# A nanobody against an Mth938-like protein

The nanobody covers a surface where a helix runs beside strands and loops, mixing hydrophobic side chains with charged ones. The target is an Mth938-like domain-containing protein from Alphaproteobacteria, possibly a single domain of it. All structures and binding outcomes here come from a prediction model, not from measurement.

Target sequence: MRSVPEVSERFLPERALIDSYGNGGFRFAGMSHQGSLLILADGMHAWRPGRFADVGLADFATVLSAGKQPAFLLFGTGATMHLPSPHLMQAFAEAGTALEAMTTGAAVRTYNILLAEKRDVAAALLAVELAR

Starting nanobody: QVQLVESGGGLVQAGDSLRLSCAASGLTSSILLMGWFRQAPGREREFVASIFLSTGTTYGTDSVKGRFAISRDNAKNTMYLQMNSLKPEDTAVYYCAALAEVGWDYGWDYWGQGTQVTVSS

Structure prediction before any mutation:
């Protein structure tokens, strides 16, 4: 299995539980993906930013322009928690989607629990080298 | 040890309101999310509503949207579920639950004993 780092590439047509993470990537559905991960109602996608400092508003365009907005997006900010910029928070407030920032490890765990409960959960997860 | 204690349940008529409380004590780790679940006899436990403690952001399942509102008082470590326009299908034992930043299983980490809500037609 080969991860594909192309922007917006969809790996699966639906959400999957994350089996493990670390070494700059994630494993899910029998696959290994190198790089950050964006999970939306329509599946698992490659996500461009590698570090929190690289994250900009454009990286959330798919979420913010979706026909049906999720109630919230779990934002895994990497190995440590980082607060989103006021500009990003304002964009999410205007879209009606709550942005819930936490470490990537906490986001993976929360995502898996909520997905297993069949909740409509979305996530944007920066890859990390070490699983918590 | 972490304990969650629900209160405020009871017998009411359709259309009435109730407010459930969940008092948390013994917390030893960061709690990310608190929530309410319910279980009617012979049915699986189902999610009702949750609140992220960092932002206060709430979410409720479709069947209770517009009728139930979850809230919190961080100073008292207490979460509330305001239940309005109650229907007989809301009859269930209601459980408070908490999801910690770090946990060992695939489910919510802490659960209360439950409080009965009965809605007569």
């Amino acid at each position: 299995m080969r991860s594909v780092p192309e922007v917006s590439e969809r790996f699966l047509p639906e959400r999957a539980l994350i089996d493990s993470y670390g070494n700059g990537g994630f494993r899910f559905a029998g696959m290994s993906h190198q790089g950050s991960l964006l999970i939306l109602a329509d599946g698992m996608h490659a996500w461009r930013p590698g570090r929190f400092a690289d994250v900009g508003l454009a990286d959330f365009a798919t979420v913010l322009s979706a026909g049906k907005q999720p109630a919230f997006l779990l934002f895994g900010t990497g190995a440590t928690m980082h607060l989103p910029s006021p500009h990003l928070m304002q964009a999410f407030a205007e879209a009606g989607t709550a942005l819930e920032a936490m470490t990537t490890g906490a986001a993976v765990r929360t995502y898996n629990i909520l997905l297993a409960e069949k909740r409509d959960v979305a996530a944007a997860l920066l890859a990390v080298e070490l699983a918590r | 040890q972490v304990q969650l204690v629900e209160s405020g349940g009871g017998l009411v008529q359709a259309g009435d309101s109730l407010r459930l409380s969940c008092a948390a004590s013994g917390l030893t780790s960061s709690i990310l999310l608190m929530g309410w679940f319910r279980q009617a006899p012979g049915r699986e436990r189902e999610f009702v509503a949750s609140i992220f403690l960092s932002t206060g952001t709430t979410y409720g399942t479709d069947s209770v949207k517009g009728r139930f509102a979850i809230s919190r008082d961080n100073a008292k470590n207490t979460m509330y579920l305001q239940m309005n326009s109650l229907k007989p299908e809301d009859t269930a034992v209601y459980y408070c639950a908490a999801l910690a930043e770090v946990g060992w299983d695939y489910g919510w980490d802490y659960w209360g004993q439950g409080t009965q809500v009965t809605v007569s037609s």

Numbering is sequential along each chain and follows no antibody scheme. Each step mutates one nanobody residue in the current lead, which is initially the starting design.

## Step 1: lysine in place of Thr55

Problem: Thr55, in CDR2, rests against the target's Glu100 and hydrogen-bonds to it. What does lysine do here?

Solution: The variant ranks about the same and is not kept. Lys55 bonds to the backbone of the target's Leu99 instead, while the nanobody's Ser54 gains a hydrogen bond to Glu100. The exchange may simply balance out.

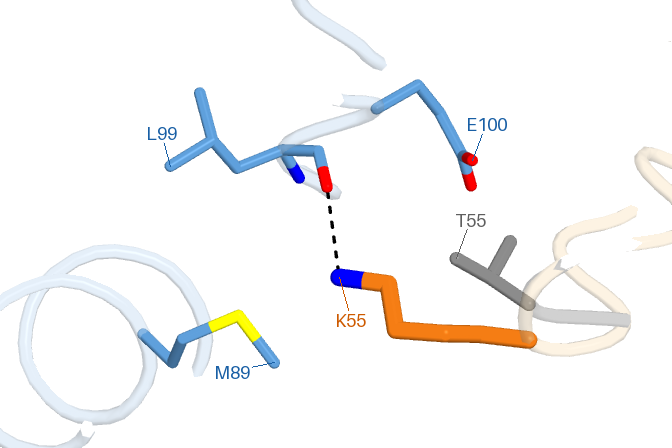
Lysine (orange) in place of Thr55 (gray), with the target's Met89, Leu99 and Glu100 in blue. Here and below, any dashes link polar atoms that lie close in one sampled model; only those that persist from model to model count as bonds in the text.

## Step 2: isoleucine in place of Tyr106

Problem: Tyr106, in CDR3, only grazes the target's Ile113. How does isoleucine compare?

Solution: Predicted binding is essentially unchanged, and the lead stays. Ile106 also just brushes Ile113, so the aromatic ring probably contributes little. The Ser54 bond appears again.

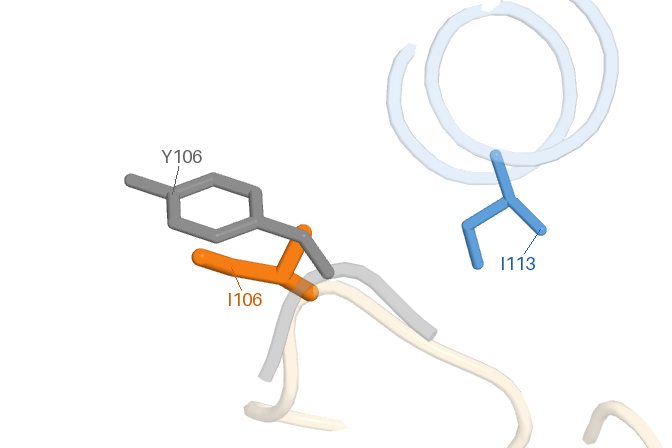
Isoleucine in place of Tyr106, with the target's Ile113.

## Step 3: aspartate in place of Leu99

Problem: The nanobody's Leu99, in CDR3, packs against the target's Ile113. What follows from introducing aspartate?

Solution: This is a far poorer predicted binder and is discarded. The model cannot place it reliably. A likely reason is that aspartate removes hydrophobic contact and puts a charge against a nonpolar side chain.

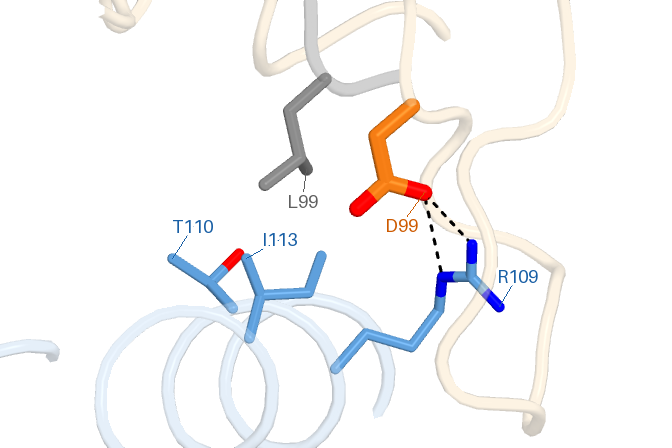
Aspartate in place of the nanobody's Leu99, with the target's Arg109, Thr110 and Ile113.

## Step 4: proline in place of Gly107

Problem: Gly107, in CDR3, lightly touches the target's Arg109 and Ile113. What is the effect of proline?

Solution: The two designs rank alike, so glycine remains. Pro107 makes the same faint contacts, and the Ser54 bond recurs. Proline restricts the backbone, which suggests that glycine's flexibility is dispensable here.

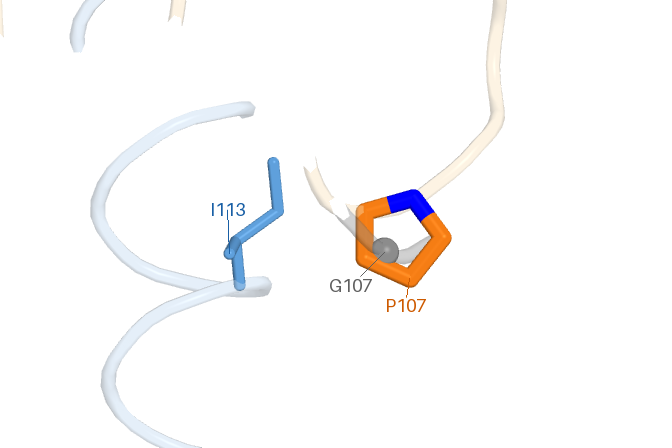
Proline in place of Gly107, with the target's Ile113.

## Step 5: tyrosine in place of Phe52

Problem: Phe52, in CDR2, lies against the target's Phe72, Leu74 and Glu100. How does tyrosine fare?

Solution: It underperforms badly in silico and is dropped. No dependable binding pose emerges. Tyrosine adds only a hydroxyl, but in this largely hydrophobic patch that group may lack room or a hydrogen-bonding partner.

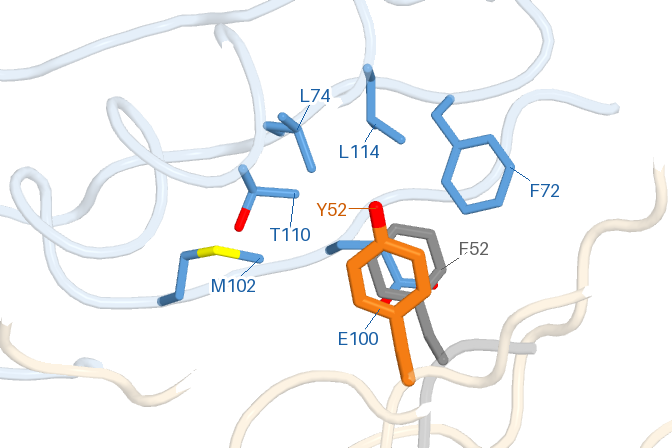
Tyrosine in place of Phe52, with the target's Phe72, Leu74, Glu100, Met102, Thr110 and Leu114.

## Step 6: isoleucine in place of Thr55

Problem: Thr55 offers the target's Glu100 both packing and a hydrogen bond. What happens with isoleucine, which has no hydroxyl?

Solution: The ranking hardly moves, and the lead is retained. Ile55 keeps the packing and loses the bond, while Ser54 again bonds to Glu100. Threonine's hydroxyl therefore seems optional.

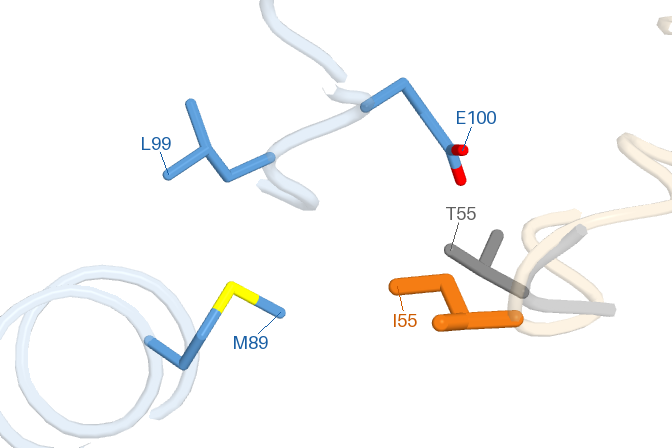
Isoleucine in place of Thr55, with the target's Met89, Leu99 and Glu100.

## Step 7: arginine in place of Val102

Problem: Val102, in CDR3, makes marginal contact with the target's Arg109. Does arginine change the prediction?

Solution: The variant is about level by the score and is set aside. Arg102 is equally peripheral, probably too loosely engaged for the like charges to matter. The Ser54 bond is present once more.

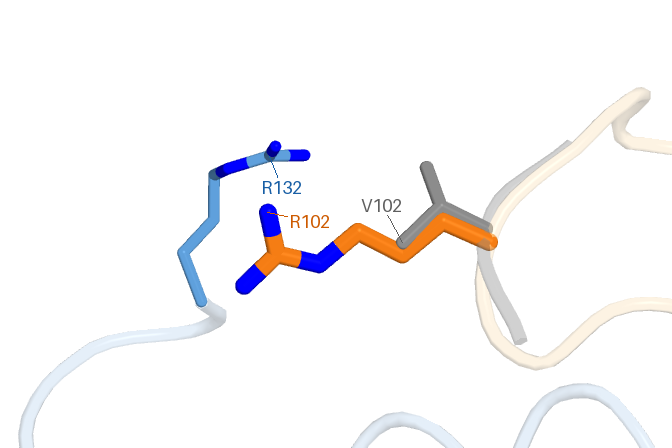
Arginine in place of Val102, with the target's Arg132.

## Step 8: leucine in place of Gly107

Problem: Gly107 sits just within reach of the target's Arg109 and Ile113. What does leucine do?

Solution: The mutation is expected to help, and the variant becomes the current lead. The backbone of Leu107 hydrogen-bonds to Arg109, and the nanobody's Tyr106 now packs against the target's Asn112. Leucine may settle the loop into a better shape, which proline apparently does not. Ser54 bonds to Glu100 too, but it also does so in variants that gain nothing.

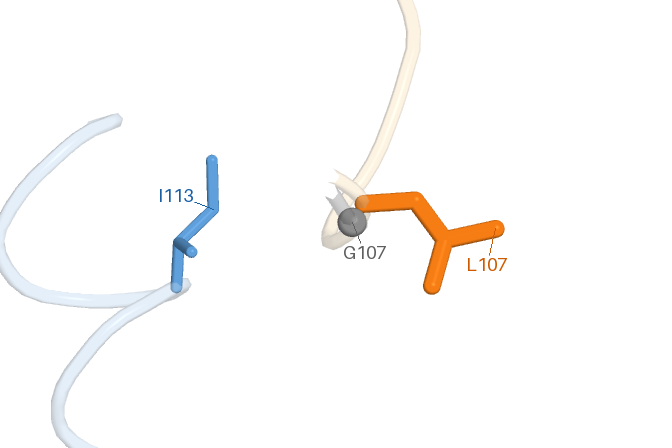
Leucine in place of Gly107, with the target's Ile113.

## Step 9: histidine in place of Trp108

Problem: In the current lead, Trp108 of CDR3 leans on the target's Ile113 and hydrogen-bonds to Glu117. How does histidine compare?

Solution: It ranks far worse, so tryptophan stays. The model finds no trustworthy arrangement of the complex. Histidine can donate a hydrogen bond, but its smaller, more polar ring probably cannot supply tryptophan's packing.

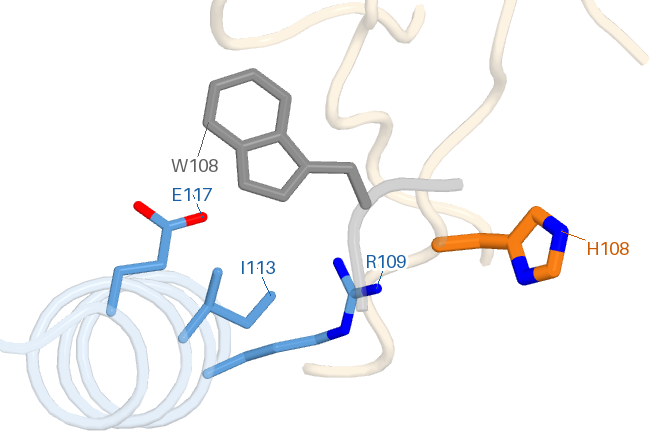
Histidine in place of Trp108, laid onto the earlier design's pose, with the target's Arg109, Ile113 and Glu117.

## Step 10: serine in place of Thr55

Problem: Thr55 still packs against and bonds to the target's Glu100. What is the effect of removing its methyl group?

Solution: Little changes in silico, and serine is not adopted. Ser55 keeps the bond and loses the packing, the reverse of isoleucine. Neither contact appears essential.

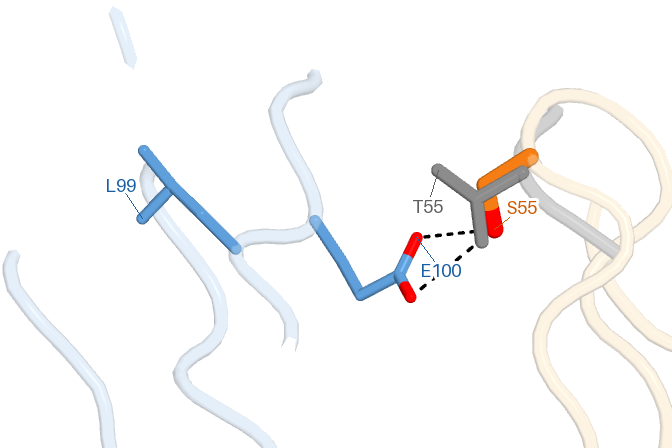
Serine in place of Thr55, with the target's Leu99 and Glu100.

## Step 11: asparagine in place of Tyr106

Problem: Tyr106 now rests on the target's Asn112. How does asparagine fare?

Solution: This variant is a better predicted binder and takes over as the current lead, retaining Leu107. Asn106 merely skims the target's Arg109, Asn112 and Ile113, so the contacts do not explain the gain. A small polar residue might suit the loop's shape or exposure.

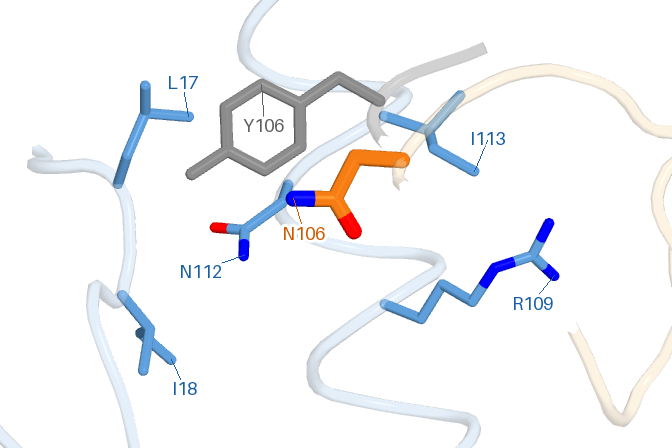
Asparagine in place of Tyr106, with the target's Leu17, Ile18, Arg109, Asn112 and Ile113.

## Step 12: lysine in place of Trp108

Problem: Trp108 packs against the target's Ile113 and Glu117, and bonds to the latter. What does a positively charged lysine do?

Solution: The mutation is expected to hurt severely and is rejected. The variant's placement is uncertain. Lysine could in principle pair with Glu117, but its thin, flexible chain is probably a poor substitute for a broad ring.

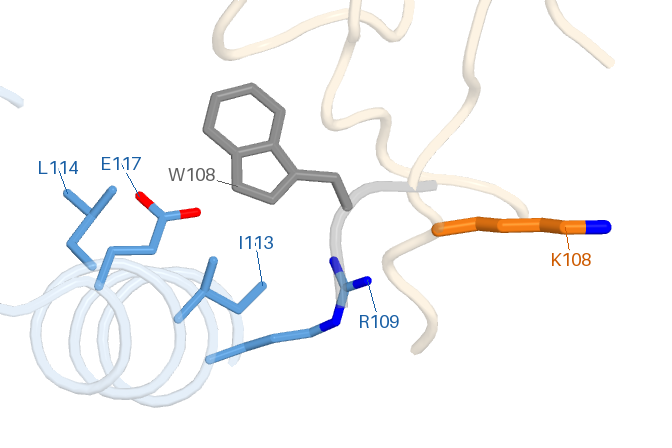
Lysine in place of Trp108, laid onto the earlier design's pose, with the target's Arg109, Ile113, Leu114 and Glu117.

## Step 13: tyrosine in place of Trp108

Problem: Trp108 meets the target's Ile113 and Glu117 with an aromatic surface and a hydrogen-bond donor. How does tyrosine, which has both, compare?

Solution: Tyrosine is far inferior by the score, and the lead stands. Tyr108 still packs against both residues and bonds to Glu117, so the contacts leave the drop unexplained. Given all three substitutions, the exact size and shape of tryptophan's double ring seem to matter.

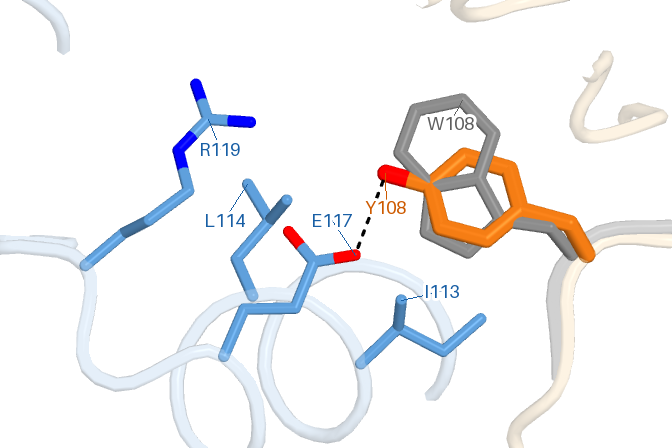
Tyrosine in place of Trp108, with the target's Ile113, Leu114, Glu117 and Arg119.

## Step 14: alanine in place of Asp109

Problem: The nanobody's Asp109, in CDR3, forms a salt bridge with the target's Arg109. What happens with alanine?

Solution: The variant ranks much worse and is not carried forward. No reliable pose is found. Alanine cannot pair with arginine, so the loss probably removes an anchor for CDR3.

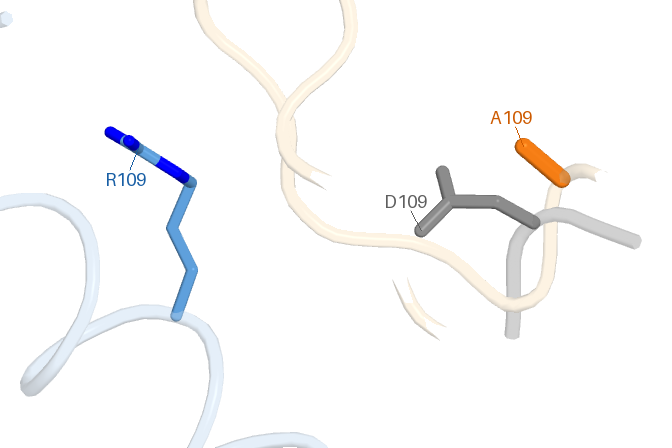
Alanine in place of the nanobody's Asp109, with the target's Arg109.

## Step 15: phenylalanine in place of Thr57

Problem: Thr57, in CDR2, sits against the target's Ala98 and hydrogen-bonds to Glu100. What is the effect of phenylalanine?

Solution: It outperforms the current lead in silico and is kept. Phe57 gives up the bond but packs against the target's Ala71, Phe72 and Ala98. The wider hydrophobic contact likely outweighs the loss, especially as the nanobody's Ser54 and Thr55 still bond to Glu100.

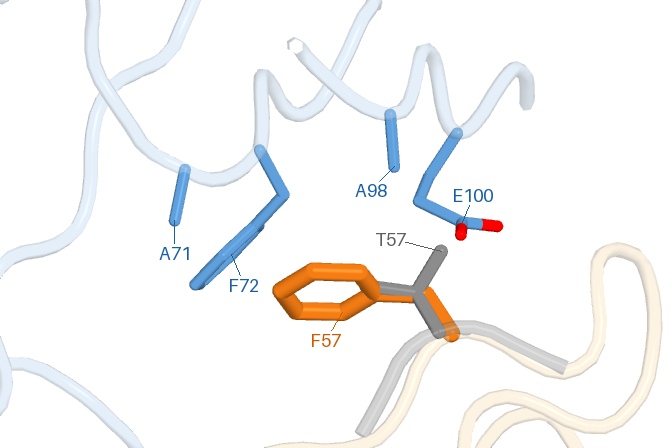
Phenylalanine in place of Thr57, with the target's Ala71, Phe72, Ala98 and Glu100.

## The resulting design

The best design carries Phe57, Asn106 and Leu107. It ranks far better than the start, and its interface is predicted with confidence.

Final nanobody: QVQLVESGGGLVQAGDSLRLSCAASGLTSSILLMGWFRQAPGREREFVASIFLSTGFTYGTDSVKGRFAISRDNAKNTMYLQMNSLKPEDTAVYYCAALAEVGWDNLWDYWGQGTQVTVSS

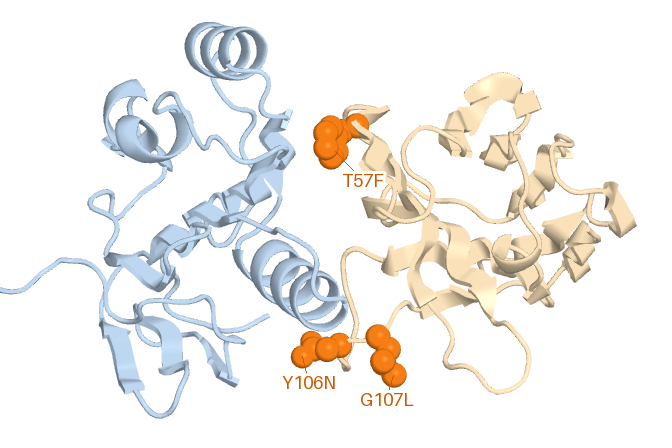
The final complex, with the target pale blue, the nanobody pale orange and the mutated side chains as orange spheres.

## What this target wants

On the target's strands and adjoining loop, the predictions favor nonpolar aromatic rings from CDR2: Phe52 against Phe72 and Leu74, and Phe57 against Ala71, Phe72 and Ala98. Position 55 tolerates varied side chains, and position 102 accepts valine or arginine.

Along the helix, they favor the nanobody's Leu99 against Ile113, and tryptophan specifically at 108, spanning Ile113 and Glu117. The target's Arg109 calls for an acidic partner, the nanobody's Asp109. In the final model it also pairs with the nanobody's Asp105 and bonds to the backbone at positions 100, 105 and 107. Leucine at 107 and asparagine at 106 are preferred, possibly for loop shape.

The nanobody's Leu33, Phe37, Phe47, Ser50 and Tyr59 complete the modelled interface at the target's Leu114, Glu117 and Arg119, but remain untested.

The predictions argue against adding a hydroxyl to the nanobody's Phe52, putting an acid at its position 99, replacing Trp108 with histidine, lysine or tyrosine, and removing the charge of Asp109.